The target was a bacterial acylphosphatase: MLKQVHLYIKGDVIGVGFRAWTKIQAKIIGVTGWVKNVHIHEDIYGTGGGVEAQIQGEEEKVKQIIELIKNGPPVSHVSGVQIFWQEPKEIFDEFKIVK

The starting antibody Fv, with its heavy chain (HC) and light chain (LC) each numbered sequentially, was: VH: EVQLVESGGGLVQPGGSLRLSCAASGFRFVVFVMNWVRQAPGKGLEWVGEIDNQSNDYTTHYAESVKGRFTISRDDSKNSLYLQMNSLKTEDTAVYYCARAPQYWIGEKTGYGAFDPWGQGTTVTVSS VL: DIVMTQTPLSLSVTPGQPASISCKSSQSLLFSDGLNYLNWVLQKPGQSPQRLIYEASNRSSGVPDRFSGSGSGTDFTLKISRVEAEDVGVYYCMQSYSGYTFGQGTKLEIK

Computed backbone of the complex, before any changes:
């Protein structure tokens, strides 16, 4: 059954290759969706910004990439991840970096 | 625009019950920690309680003065926050505000922008 | 619970003069991230509260720069460099370090 999650990712995660790394992990695991930088969102991230993603796939594969994201690539520091499971409204056919 | 609108206030007798609602618009309601704050006539502000978001399992916390009598809930599909008040006392007479707070990212309730915005308030009068 | 104590509880200020409000907490509000979780809230007559200052010294959007917050740990101050008629109301400090606790409020009036 197809599952979807919306992620909000905070930390030292901008300018450290986080989006490119996430796309590679998504392809290896076999999930689709998108990832983008959010530079200013005082309501959610404060003044530092963060990374936002939607990930779609089989539940266990989605859970697997969430655990990878909690650690991030080696040069990053993920201080928090908020996870919102939701109903898929469209089918993603790849994993994209969004600018 | 970011907006919170409370409703459901009124006159009720001691021992009675009342349910307040707060309708949210203009922001991603599902992400935020939502709060109730009250102000008795001529008095200062008193925090009533909070409800966390889905990512933190909708965990609630209450001020000691209302614990066991008040229940906070939310319906993210309706962008709505609720306060169920039971066993009401005369000292519960107040204007009740809903307020938005950001979620703590490391599992602690420390906010760097708490209570922005506030709603306009709804008045609850507990009197015989 | 963290107790918040404001002084004074009432101020009467000539327009154009400065005002200063002190807030003390029963324990430190400085977290390991280097931030102080202290907020200032204004309630104007007949209105709902509005946030003025967060993280001890950051002005909320639309707040004039005559308002400034300072302090760290347990001692915090809100200053208004030149009080205007629109500044009348009740000022509350509020900790957001562990739960939420308000000070008693400071009523600012124009004399």

All structures and binding effects here are computed estimates that await experimental testing.

The first mutant combined V to I at HC position 31 with R to K at HC position 100, and its predicted effect on binding was neutral. The lysine, still positive, preserved the salt bridge to target D43. HC I31 kept the valine's packing against target Y8 and I44 but lost F84, and HC F32 lost target I44. The start remained the running best.

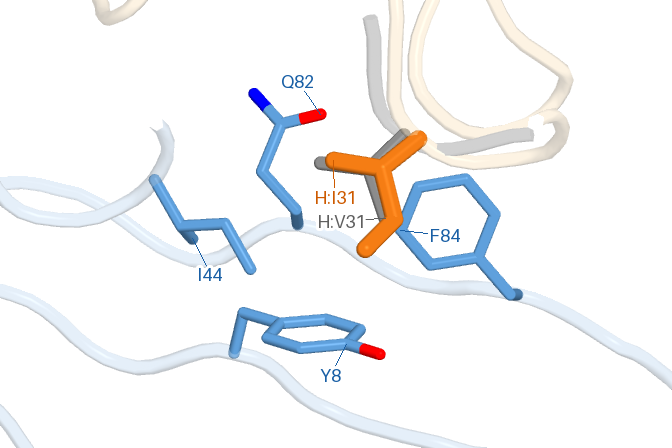
V to I at HC position 31 is shown with the old side chain gray, the new one orange, and target Y8, I44, Q82 and F84 blue. The close-ups each come from a single predicted structure, whose polar contacts are dashed; the discussion ignores those that don't recur across predictions.

The mutant with F to H at HC position 32 was predicted to bind about equally well. The phenylalanine had rested against target D43 and I44, whereas histidine gave up I44 and added a hydrogen bond to D43. The polar gain may have offset the hydrophobic loss, and the edit was not kept.

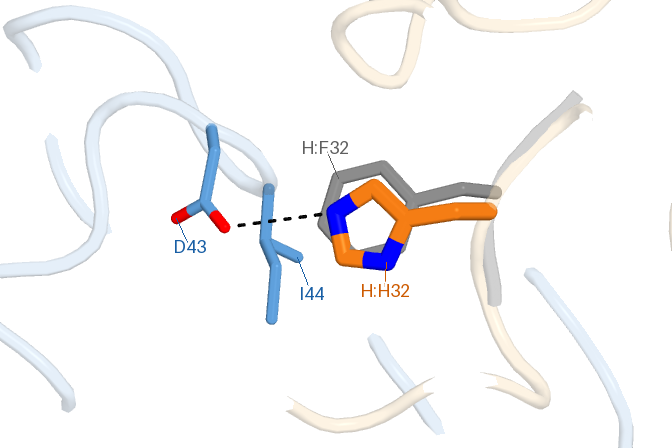
F to H at HC position 32 is shown with target D43 and I44.

Next came Y to N at LC position 54, and the computed outcome was a decline in binding. This framework tyrosine had only grazed target E42, and asparagine made no lasting contact. HC R28 even gained contacts with target H41 and I44, so the interface offered no clear explanation. The tyrosine stayed.

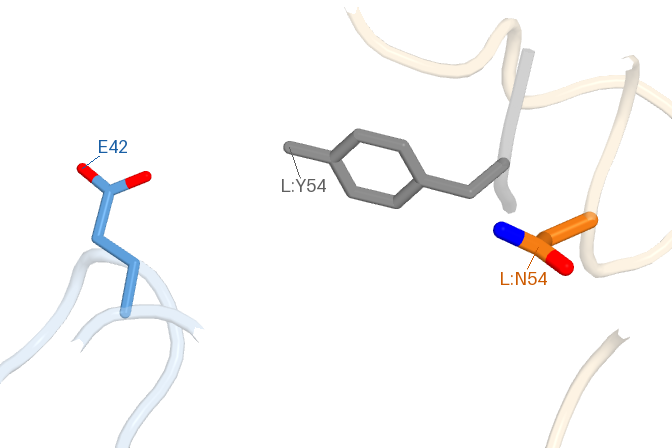
Y to N at LC position 54 is shown with target E42.

Pairing V to L at HC position 30 with Q to I at HC position 54 gave far poorer predicted binding. Both original residues had lain against target F84, and HC Q54 had hydrogen-bonded to the backbone of target W85, which an isoleucine side chain cannot do. The mutant could not be placed reliably on the target and was dropped, with neither edit separately to blame.

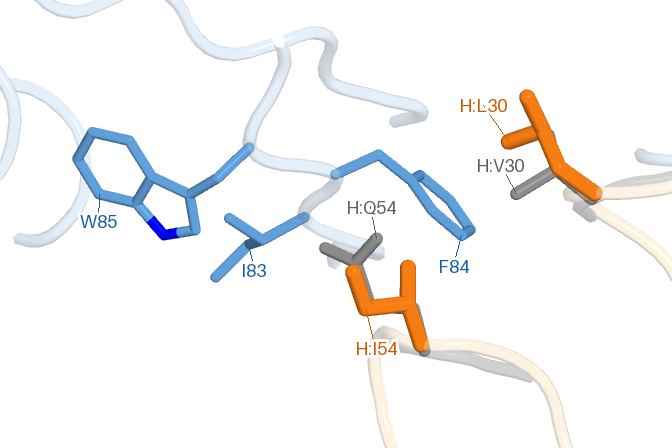
V to L at HC position 30 and Q to I at HC position 54 are laid onto the earlier design's pose beside target I83, F84 and W85.

Compared with the running best, Y to F at HC position 112 was modelled as an equally effective binder. Removing the hydroxyl cost this CDR-H3 residue its hydrogen bond to the backbone of target I44, but the ring still met target G46 and now reached E42. That bond appeared dispensable, though the edit was not adopted.

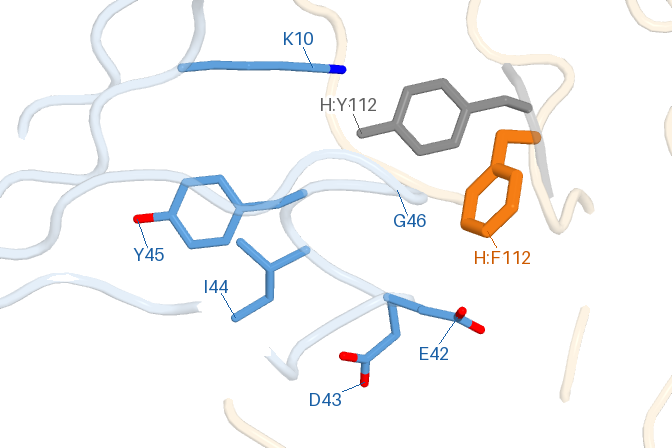
Y to F at HC position 112 is shown with target E42, I44 and G46.

For V to Y at HC position 30, the predicted effect was strongly favorable. Valine at this CDR-H1 site had reached only target F84. Tyrosine kept that contact while also packing against target Y8 and hydrogen-bonding to it. Spanning two aromatic residues on the target's strands probably outweighed the contact lost between HC F32 and target I44. This mutant became the running best.

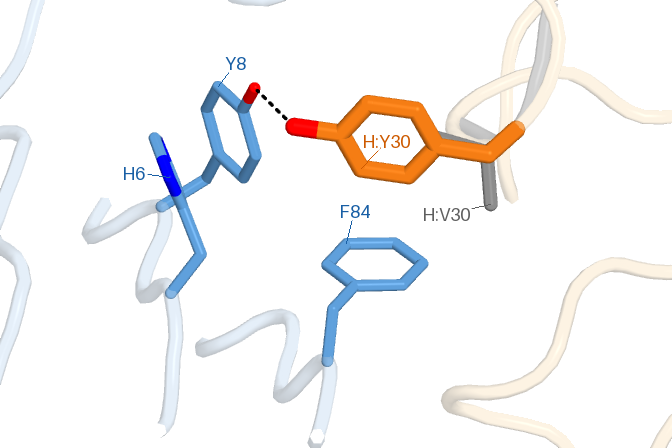
V to Y at HC position 30 is shown with target H6, Y8 and F84.

The mutant with Y to R at HC position 104 was expected to bind better, and it was carried forward. The tyrosine's backbone had hydrogen-bonded to target Q82, which arginine merely brushed. The gains lay elsewhere: HC V31 met target F84, HC W105 met target I9, and HC I106 formed a backbone-to-backbone hydrogen bond with target V81. The benefit may therefore have come indirectly, through a resettling of CDR-H3.

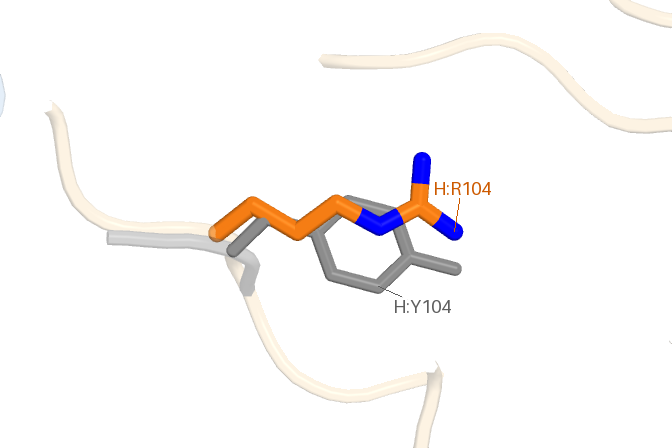
Y to R at HC position 104 is shown, with no target residue near enough to draw.

The next edit was Y to F at HC position 30, and computed binding declined. The ring still lay against target Y8 and F84, but the hydrogen bond to Y8 was gone. Since the two side chains differ only by a hydroxyl, that group seemed to supply part of tyrosine's advantage. HC Y30 was retained.

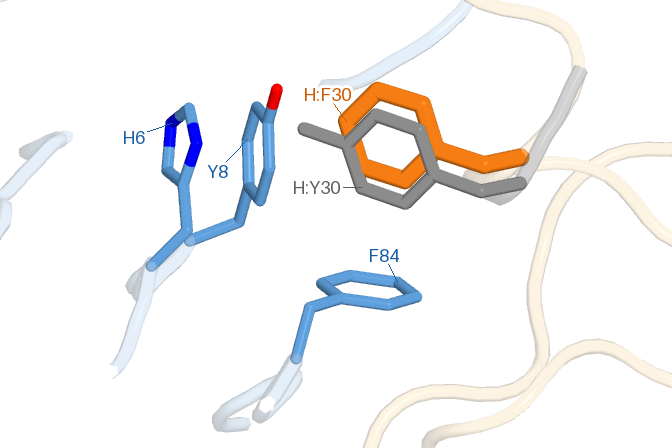
Y to F at HC position 30 is shown with target H6, Y8 and F84.

A mutant joining Q to F at HC position 54 with W to D at HC position 105 showed far poorer predicted binding. HC W105 had covered target Y8, I9, K10, I44, Y45 and G80 through Q82, a broad surface ill suited to a small, charged aspartate. Phenylalanine also lacked the amide with which HC Q54 bonded to the backbone of target W85. Either loss could have mattered, and with no dependable bound structure to inspect, the pair was discarded unexplained.

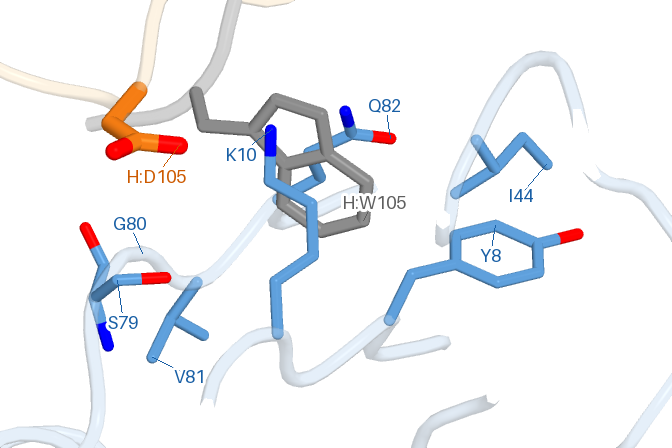
W to D at HC position 105 is shown with target Y8, K10, I44 and S79 through Q82.

As a variant of the running best, I to H at HC position 106 was a comparable binder in the prediction. Isoleucine had made the backbone bond to target V81 and leaned on I83, while histidine only skimmed S79 and G80. HC V31 also lost target F84, and HC Q103 lost target I44. These losses left the even outcome unexplained, and isoleucine stayed.

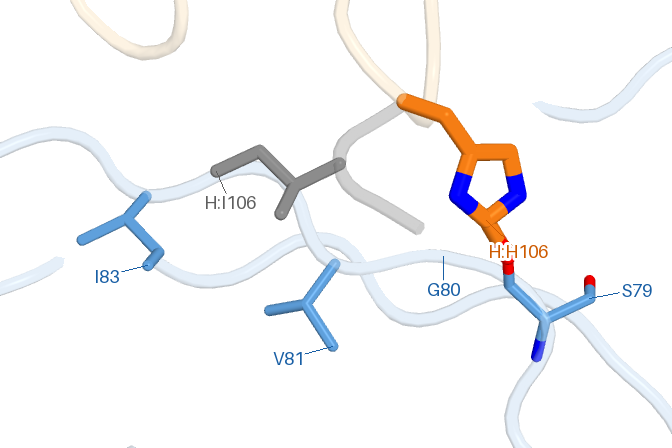
I to H at HC position 106 is shown with target S79, G80, V81 and I83.

For Y to Q at HC position 30, the computed effect was roughly nil. Glutamine kept target F84 but lost both the packing and the hydrogen bond with target Y8. HC R28 newly settled against target Y8 and I44, possibly providing compensation that the phenylalanine mutant had lacked. The running best kept its tyrosine.

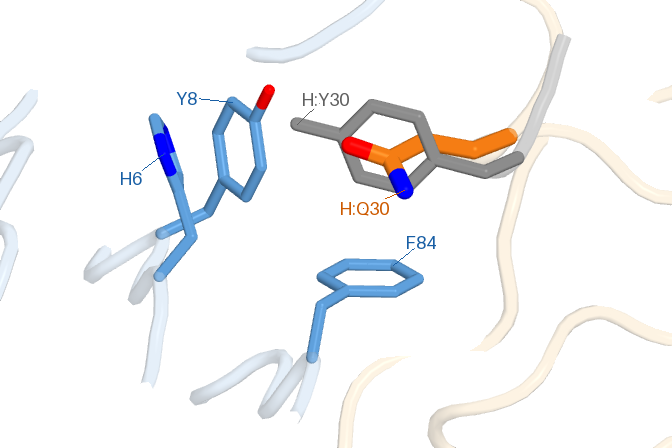
Y to Q at HC position 30 is shown with target H6, Y8 and F84.

The mutant carrying N to S at HC position 53 and Q to P at HC position 103 was predicted to bind better. Serine kept target F84 but lost the hydrogen bond to Q82. Proline stayed against target I44, giving up the bond to its backbone and the contact with Q82, while HC R100 gained packing on target D43. Proline may have stiffened CDR-H3 helpfully, but neither edit was tested alone. Both entered the running best.

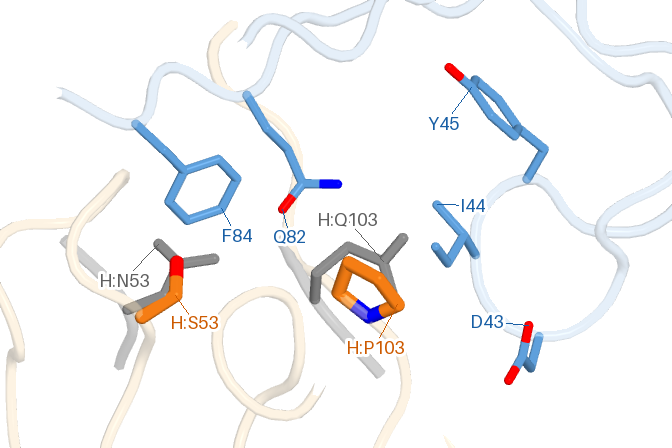
N to S at HC position 53 and Q to P at HC position 103 are shown with target D43, I44, Y45, Q82 and F84.

A reversion followed, R to Y at HC position 104, with essentially no change in modelled binding. Both residues made only glancing contact with target Q82, although HC R28 now reached target H41 and HC P103 reached target Q82. Arginine's earlier advantage thus seemed to depend on the surrounding sequence. It remained in place.

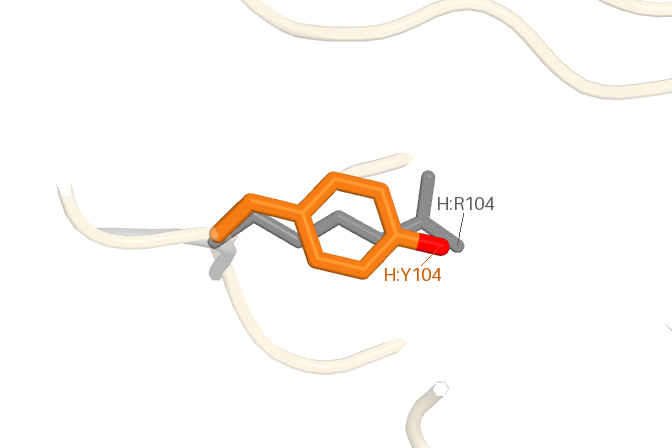
R to Y at HC position 104 is shown, with no target residue near enough to draw.

The mutant with E to T at HC position 108 showed about the same predicted binding. Glutamate had lain against target K10 and formed a salt bridge with it, whereas threonine hydrogen-bonded to the backbone of target S79. HC R28 gained target H41, and HC I106 lost its packing on target V81. The exchanges apparently balanced, and glutamate was kept.

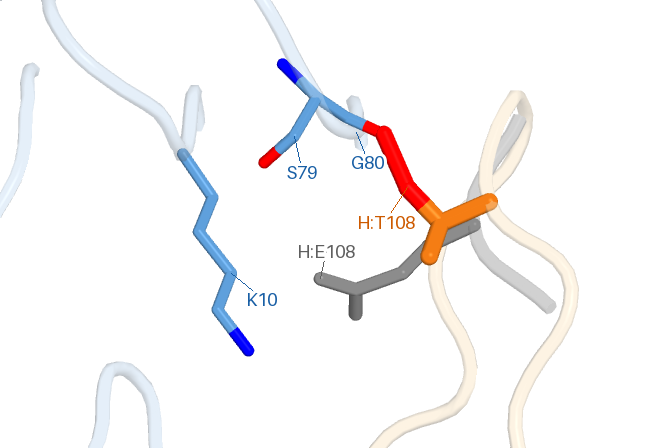
E to T at HC position 108 is shown with target K10, S79 and G80.

Against the running best, Y to W at HC position 30 with W to H at HC position 105 was a far weaker predicted binder. HC W30 touched only target F84, and the smaller HC H105 kept target K10 and G80 through Q82 but lost Y8, I9, I44 and Y45. HC R100 and I106 also shed some packing. Uncovering target Y8 and its neighbors plausibly did the damage, though each edit's share was unknown. Neither was kept.

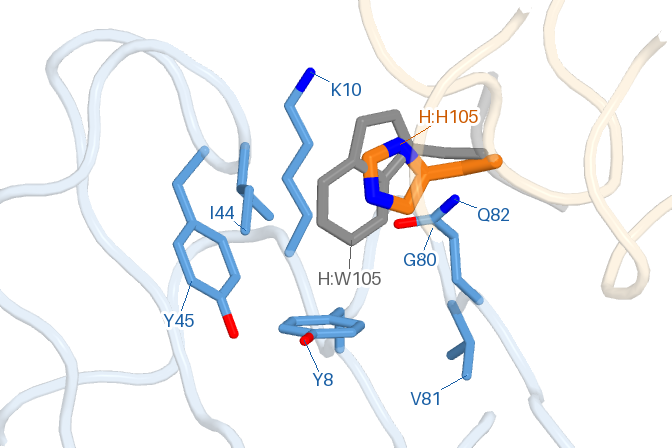
W to H at HC position 105 is shown with target Y8, K10, I44, Y45 and G80 through Q82.

The overall best design, predicted to bind far better than the start, carried four HC edits: V to Y at position 30, N to S at position 53, Q to P at position 103 and Y to R at position 104. Its sequence was: VH: EVQLVESGGGLVQPGGSLRLSCAASGFRFYVFVMNWVRQAPGKGLEWVGEIDSQSNDYTTHYAESVKGRFTISRDDSKNSLYLQMNSLKTEDTAVYYCARAPPRWIGEKTGYGAFDPWGQGTTVTVSS VL: DIVMTQTPLSLSVTPGQPASISCKSSQSLLFSDGLNYLNWVLQKPGQSPQRLIYEASNRSSGVPDRFSGSGSGTDFTLKISRVEAEDVGVYYCMQSYSGYTFGQGTKLEIK

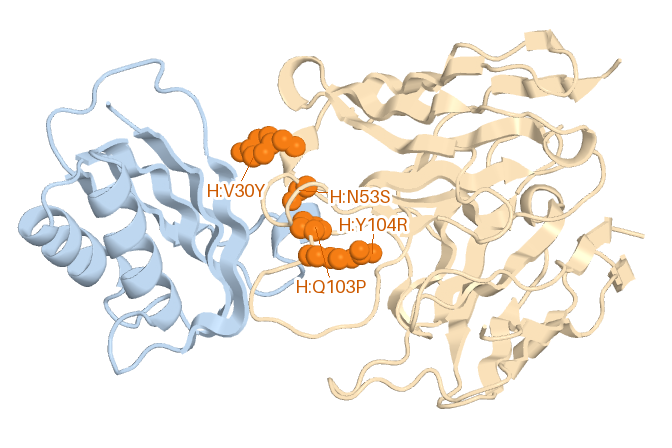
The final complex is shown with the target pale blue, the binder pale orange and the side chains that differ from the start as orange spheres.

The predictions favored aromatic coverage of the target's strands around Y8 and F84. Tyrosine at HC position 30 offered both a ring and a hydrogen bond, although glutamine did about as well, and tryptophan at HC position 105 spanned the strands and the helical I44 and Y45. Around these, HC R28, R100 and E108 complemented the charges of target E52, D43 and K10, while HC Q54, S55 and I106 hydrogen-bonded to the target's backbone. Serine at HC position 53 and proline at 103 were favored as a pair, and HC positions 31, 32, 100, 106, 108 and 112 tolerated the alternatives tried.

The predictions argued against valine or phenylalanine at HC position 30 and asparagine at LC position 54. They also disfavored shrinking HC W105 or making HC Q54 hydrophobic, though both of those cautions rested on paired edits.